Client: My target is the ADP-ribose pyrophosphatase YjhB, a NUDIX family protein from an unclassified Phyllobacterium, possibly just one domain of it.

Target sequence: MAQIPLSPTVDGVSAVCIRNEAFLLVERGREPSKGWLAFPGGRREEGEAPDAAAIRELFEETGIIATEVSYLDTVVFDYSTPEFPAPKAYHLAVFLAHDPVGEAVAADDAAAVHWLKFEEMAAFDVTPSVLEMADTLTRNFKS

Starting minibinder, 65 residues: MKSFEEYLDGIPLPESFKRLMRAFEAGEPEAARALARDLARSGISEREVRRLVEQVVMKYEFENN

Here is the predicted structure of the unmutated complex.
């Protein structure tokens, strides 16, 4: 089992829900990313464990209930260049939801929900980080 | 709290990328896609352009929500 990162630098979280090899994605409702599809997620609240934040955000945005998640990976958002090193990177911890229950319905800041297999994602504005994770997980379905 | 335009003015990225990102913020996705294709023709892969756009947008949202 992958370990939750030791660092307190987790800024945000996301939750991966899979049913019948399809991934639950939410459509972002606000500019500048309006219309982008991503995993349900959001900022971690002060004092909140990252796994608890993933469970909370999944419920708030989609109504899906998961009582257990496991850590998959951390996506780092850092646009610094060699000429202009940025002082701060942002860390998004990605979790797999176990036995998610309920019907997904867009709520909170999500404009819509989509269940997409990896092969279907090319027709949508799915974020690159989500495409990479979905590709990796889809390959694992065959093992 | 900075607007996305003010945020872009303060970061060290080429103006071609900033124009693309401003088109996204203005709700002009066709213009943004045309700019992304133009950048890809200049030797930066479309995948790399999309990843950079994601990084800037998500960092902005983390800093300015």
């Amino acid at each position: 089992m992958a370990q939750i990162p030791l660092s307190p630098t987790v800024d945000g979280v996301s939750a991966v829900c899979i049913r019948n090899e399809a991934f639950l994605l939410v459509e972002r409702g606000r500019e500048p990313s309006k219309g982008w599809l991503a995993f349900p997620g959001g900022r971690r609240e002060e004092g909140e464990a990252p796994d608890a934040a993933a469970i909370r955000e999944l419920f708030e945005e989609t109504g899906i209930i998961a009582t257990e998640v496991s850590y998959l990976d951390t996506v780092v958002f850092d646009y610094s260049t060699p000429e202009f090193p940025a002082p701060k990177a942002y860390h998004l911890a990605v979790f797999l939801a176990h036995d998610p229950v309920g019907e997904a319905v867009a709520a909170d800041d999500a404009a819509a929900v989509h269940w997409l297999k990896f092969e279907e994602m090319a027709a949508f504005d799915v974020t690159p980080s989500v495409l990479e994770m979905a590709d990796t997980l889809t390959r694992n379905f065959k093992s | 709290m900075k607007s996305f335009e003010e945020y872009l003015d303060g970061i060290p990225l080429p103006e071609s990328f900033k124009r693309l990102m401003r088109a996204f913020e203005a709700g002009e996705p066709e213009a943004a896609r045309a700019l992304a294709r133009d950048l890809a023709r200049s030797g930066i892969s479309e995948r790399e352009v999309r990843r950079l756009v994601e990084q800037v947008v998500m960092k902005y949202e983390f800093e300015n929500n």

What is the site like?

Consultant: The target presents aromatic side chains, including Trp36, Phe77, Tyr79, Phe84 and Tyr90, alongside charged Arg28, Arg43 and Glu132. The binder meets them mainly through helix 4, helped by helix 1 and the loop after it. All structures and binding effects here are model predictions, not experimental findings.

Client: Binder Lys59, in helix 4, lies against target Tyr79 and Tyr90 and hydrogen-bonds to the Lys88 backbone. What does K59T do?

Consultant: Computed binding goes up, making this the baseline. Threonine gives up the hydrogen bond but keeps both tyrosines, so a compact side chain may suit the space between them.

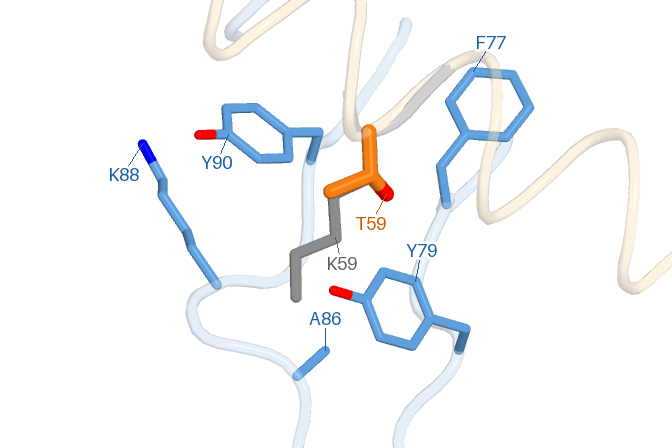
Binder mutation K59T near target Tyr79, Lys88 and Tyr90, with the old side chain gray, the new one orange and target residues blue. In every panel, a dashed line is a polar contact in that particular model; the text goes by what most predictions agree on, which may be fewer bonds.

Client: Next come R50E, L52H and T59L in the same helix. Arg50 bonds to the target's Val126 backbone, Leu52 touches Tyr79, and Thr59 touches both tyrosines.

Consultant: This variant is predicted to bind more weakly. Glu50 loses the bond, His52 leaves Tyr79, and Leu59 trades Tyr90 for Phe77 and Asp78. Any of these could contribute.

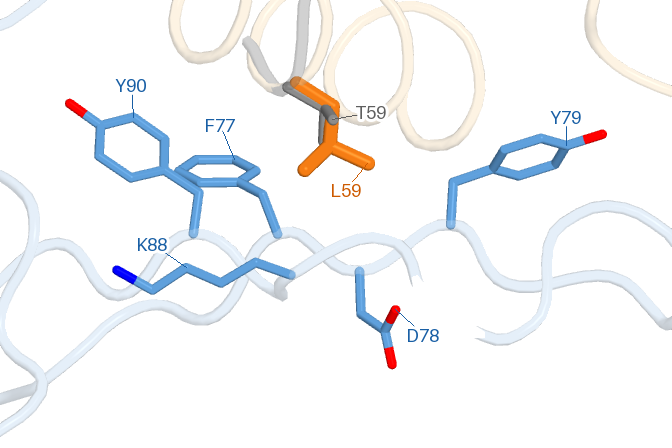
T59L beside target Phe77, Asp78, Tyr79 and Tyr90.

Client: What about V56F with E61Q? In helix 4, Val56 meets target Tyr79, while Glu61 forms a salt bridge with Arg28 and a hydrogen bond with Ser33.

Consultant: The calculation disfavors the pair, and the binder's placement is too uncertain to read contacts. Glutamine lacks the charge for a salt bridge and phenylalanine might crowd Tyr79, but both explanations are conjecture.

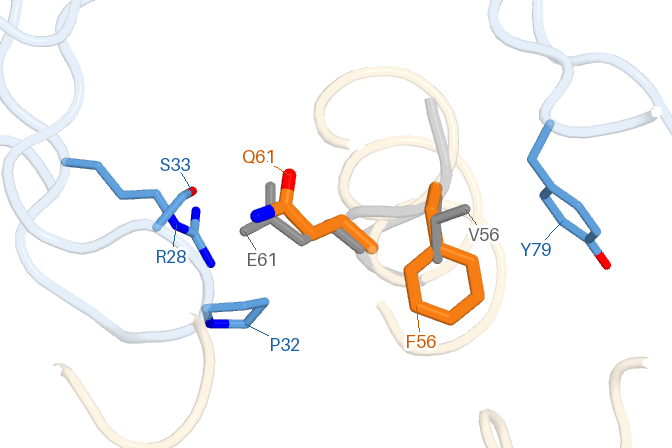
E61Q and V56F with target Arg28, Ser33 and Tyr79.

Client: And Y7V, I11V and N65R? Tyr7 in helix 1 hydrogen-bonds to target Tyr79, loop residue Ile11 grazes that ring, and terminal Asn65 brushes Arg43.

Consultant: Predicted affinity is lower. Val11 touches Tyr79, but Val7 loses the bond, and Arg65 puts positive charge against target Arg43. Repulsion may outweigh a new salt bridge from binder Arg50 to Asp125.

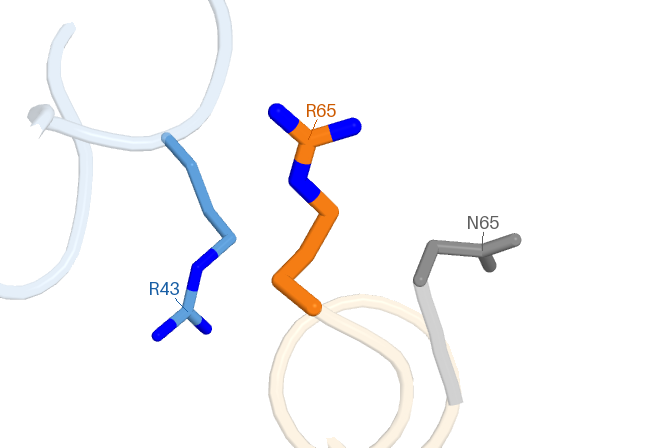
N65R next to target Arg43.

Client: Back in helix 4, Leu52 contacts target Tyr79, and Gln55 contacts Phe77 and Asp78. How do L52I and Q55S fare?

Consultant: Computed binding goes up sharply, and both join the baseline. Ile52 keeps Tyr79, while Ser55 adds it and hydrogen-bonds to the Asp78 backbone. Binder Arg51 also bonds to that backbone, and Pro12 gains Tyr79 and Pro87. Small serine may let the helix settle closer, though neither mutation is isolated.

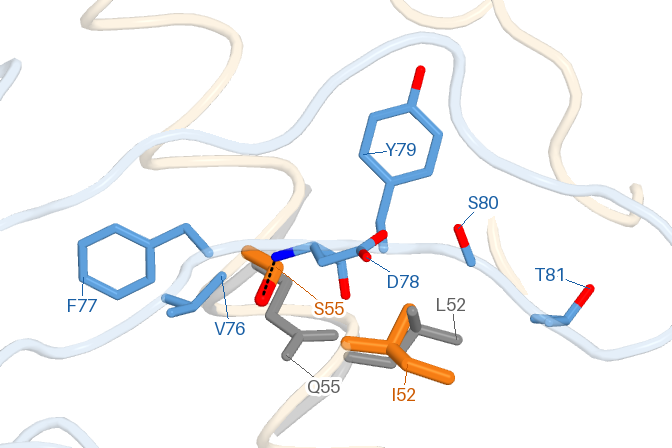
Q55S and L52I along target Phe77, Asp78 and Tyr79.

Client: Now Y7F, P12S and E63H. Tyr7 only skims target Tyr79, loop residue Pro12 rests on Tyr79, Phe84 and Pro87, and Glu63 in helix 4 hydrogen-bonds to Tyr90.

Consultant: The set is predicted to be very harmful. Phe7 is off the target, His63 preserves the bond, and Ser12 retains only Phe84. Losing proline's rigid, nonpolar ring is a plausible cause, as is losing glutamate's charge.

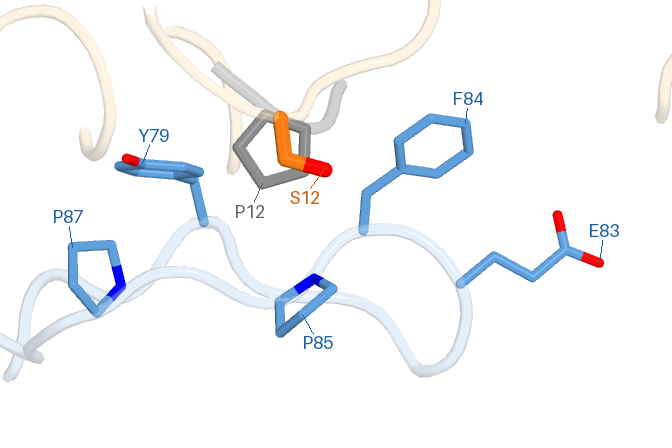
P12S near target Tyr79, Phe84 and Pro87.

Client: Suppose Y7F comes with A40K instead? Tyr7 has that faint Tyr79 contact, and Ala40 in helix 3 has no lasting target partner.

Consultant: That variant is predicted to bind more tightly and becomes the baseline. Neither new residue holds the target, so contacts don't explain the gain. It does suggest that Y7F is not the previous variant's main problem.

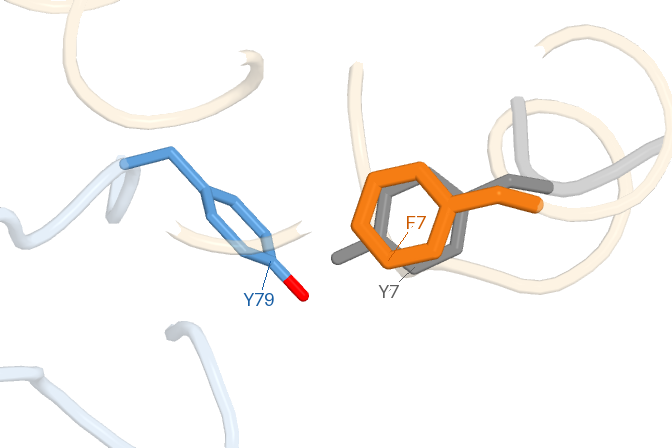
Y7F near target Tyr79.

Client: What of P14A and E63G? Loop residue Pro14 sits against target Thr81 and Phe84, and Glu63 bonds to Tyr90.

Consultant: Predicted affinity is much lower. Ala14 loses Thr81, and Gly63 loses Tyr90 altogether. Both mutations also add backbone flexibility, which could loosen the loop and the helix end.

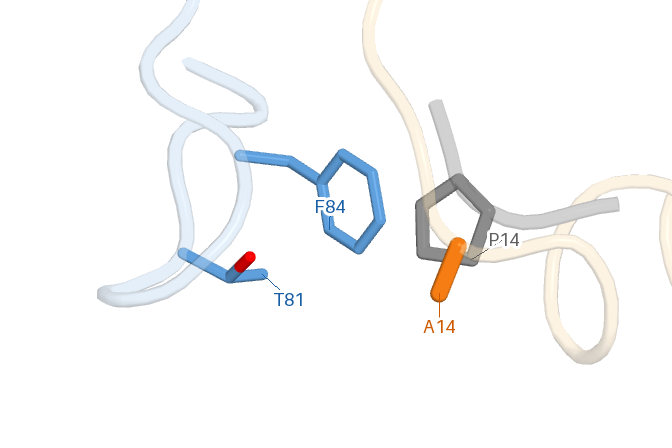
P14A beside target Thr81 and Phe84.

Client: Arg50 now makes only glancing contact with target Val126, Pro128 and Leu131. What does R50Q alone do?

Consultant: It is predicted to be harmless, with binding about unchanged, and the baseline keeps arginine. Gln50 just brushes Pro128, so the charge here seems dispensable.

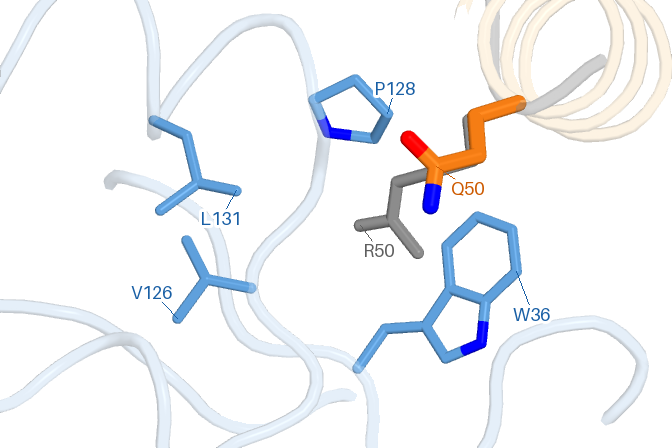
R50Q near target Val126, Pro128 and Leu131.

Client: And R50Y with R51E? Arg50 has those light contacts, while neighboring Arg51 bonds to the target's Asp78 backbone.

Consultant: Computed binding goes down steeply. Tyr50 hardly reaches Pro128. Glu51 loses the backbone bond and brings negative charge close to target Glu132, a likely source of repulsion.

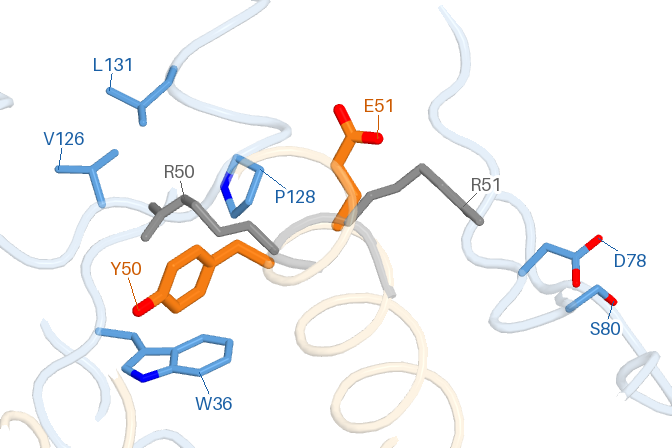
R51E and R50Y with target Asp78, Val126 and Pro128.

Client: What if R51E is paired with N65A? Arg51 has its Asp78 bond, and Asn65 lightly touches target Arg30 and Arg43.

Consultant: The calculation disfavors this too, though less heavily. Ala65 gains a backbone hydrogen bond to Arg43, but Glu51 again sits near Glu132. That recurrence suggests an acid fits poorly at binder position 51.

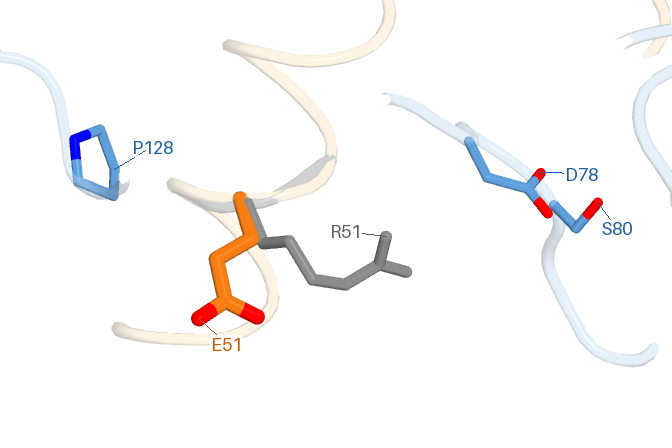
R51E near target Asp78, Ser80 and Pro128.

Client: Next are L13M and E54W. Loop residue Leu13 grazes target Tyr79 and Phe84. Glu54 in helix 4 touches Phe77 and Pro128 and hydrogen-bonds to Thr127 and Ser129, including the latter's backbone.

Consultant: The variant is predicted to bind more weakly. Met13 meets Phe84 and Trp54 reaches Ser33 and Trp36, but the hydrogen bonds vanish and binder Pro12 and Pro14 lose contacts. Bulk probably cannot replace a carboxylate accepting bonds from this polar patch.

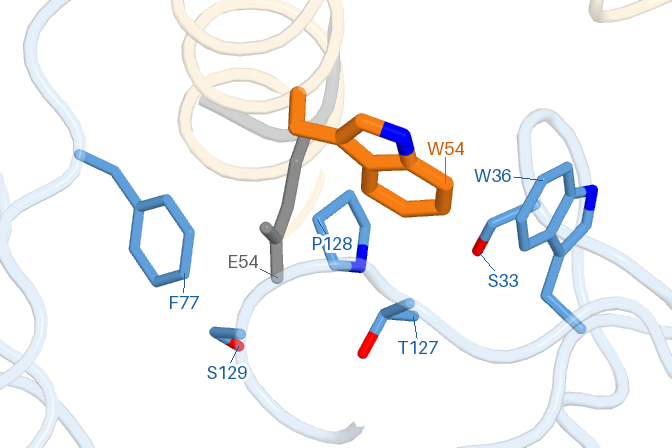
E54W among target Ser33, Trp36, Thr127 and Ser129.

Client: How about R47A and T59L? Arg47 in helix 4 forms a salt bridge with target Glu132, and Thr59 lies against Tyr79 and Tyr90.

Consultant: Predicted affinity is far lower. Ala47 loses the bridge. Leu59 adds Lys88 and Ala89, yet binder Glu63 loses its Tyr90 bond. The missing charge pair, leucine's bulk or both may be responsible.

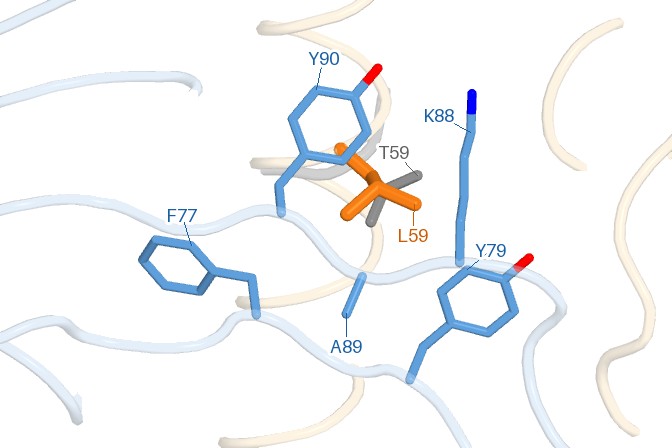
T59L with target Tyr79, Lys88, Ala89 and Tyr90.

Client: And L13V with E63V? Leu13 skims target Tyr79 and Phe84, and Glu63 bonds to Tyr90.

Consultant: Together they are predicted to be very harmful. Val13 contacts both rings, but the flanking prolines lose Tyr79, Pro87 and Thr81, suggesting a shifted loop. Val63 touches Tyr90 but cannot hydrogen-bond through its side chain.

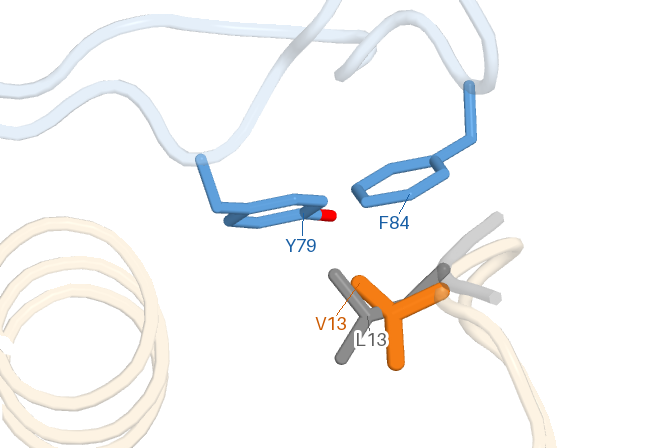
L13V beside target Tyr79 and Phe84.

Client: Consider I52H and F62Y in helix 4. Ile52 lightly touches target Tyr79, Ser80 and Thr81, while Phe62 nestles among Asp11, Gly12, Phe77 and Tyr90.

Consultant: Computed binding goes down substantially. His52 contacts Tyr79, and Tyr62 keeps its neighbors and adds a backbone bond to Arg43, but the binder's loop prolines again lose contacts. Added polarity may be costly at either position, though the contacts leave this unsettled.

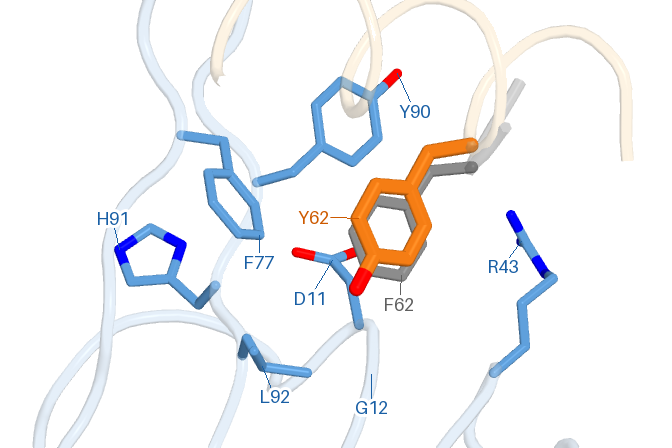
F62Y among target Asp11, Gly12, Arg43, Phe77 and Tyr90.

Client: What about F24K, R33E and V49I? Phe24 in helix 2 touches target Trp36, while Arg33 in helix 3 and Val49 in helix 4 have no persistent target partners.

Consultant: The calculation favors this variant, which becomes the baseline. None of the new residues stays in contact with the target, so the gain has no evident explanation at the interface.

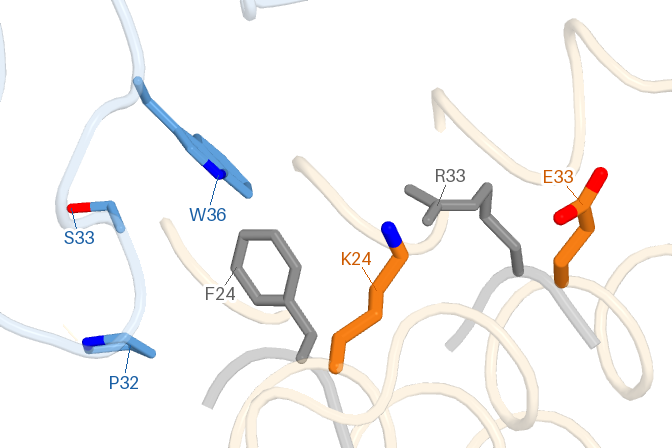
F24K and R33E with target Pro32, Ser33 and Trp36.

Client: Which design comes out best overall?

Consultant: That last one, carrying Y7F, F24K, R33E, A40K, V49I, L52I, Q55S and K59T. Its predicted affinity is far higher than the starting design's, and its interface is modelled with confidence.

Final sequence: MKSFEEFLDGIPLPESFKRLMRAKEAGEPEAAEALARDLKRSGISEREIRRIVESVVMTYEFENN

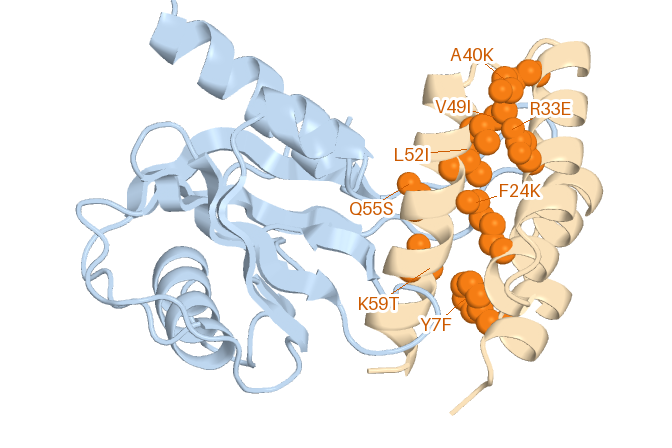
The final complex, with the target pale blue, the binder pale orange and side chains that differ from the start as orange spheres.

Client: So what does this target want from a binder?

Consultant: The predictions favor compact side chains along target Phe77, Tyr79 and Tyr90, namely binder Ser55, Val56 and Thr59, together with nonpolar Ile52 and aromatic Phe62. Binder Pro12 and Pro14 cover the target loop around Phe84.

The favored polar pairings, binder first, are Arg47 with Glu132, Arg51 and Ser55 with the Asp78 backbone, Glu54 with Thr127 and Ser129, Glu61 with Arg28, and Glu63 with Tyr90. Binder position 50 tolerates glutamine.

Most mutations come in groups, so individual roles remain inferences. Still, the predictions argue against placing like charges near target Glu132 or Arg43, disturbing the binder's proline loop, or trading hydrogen bonds for bulk.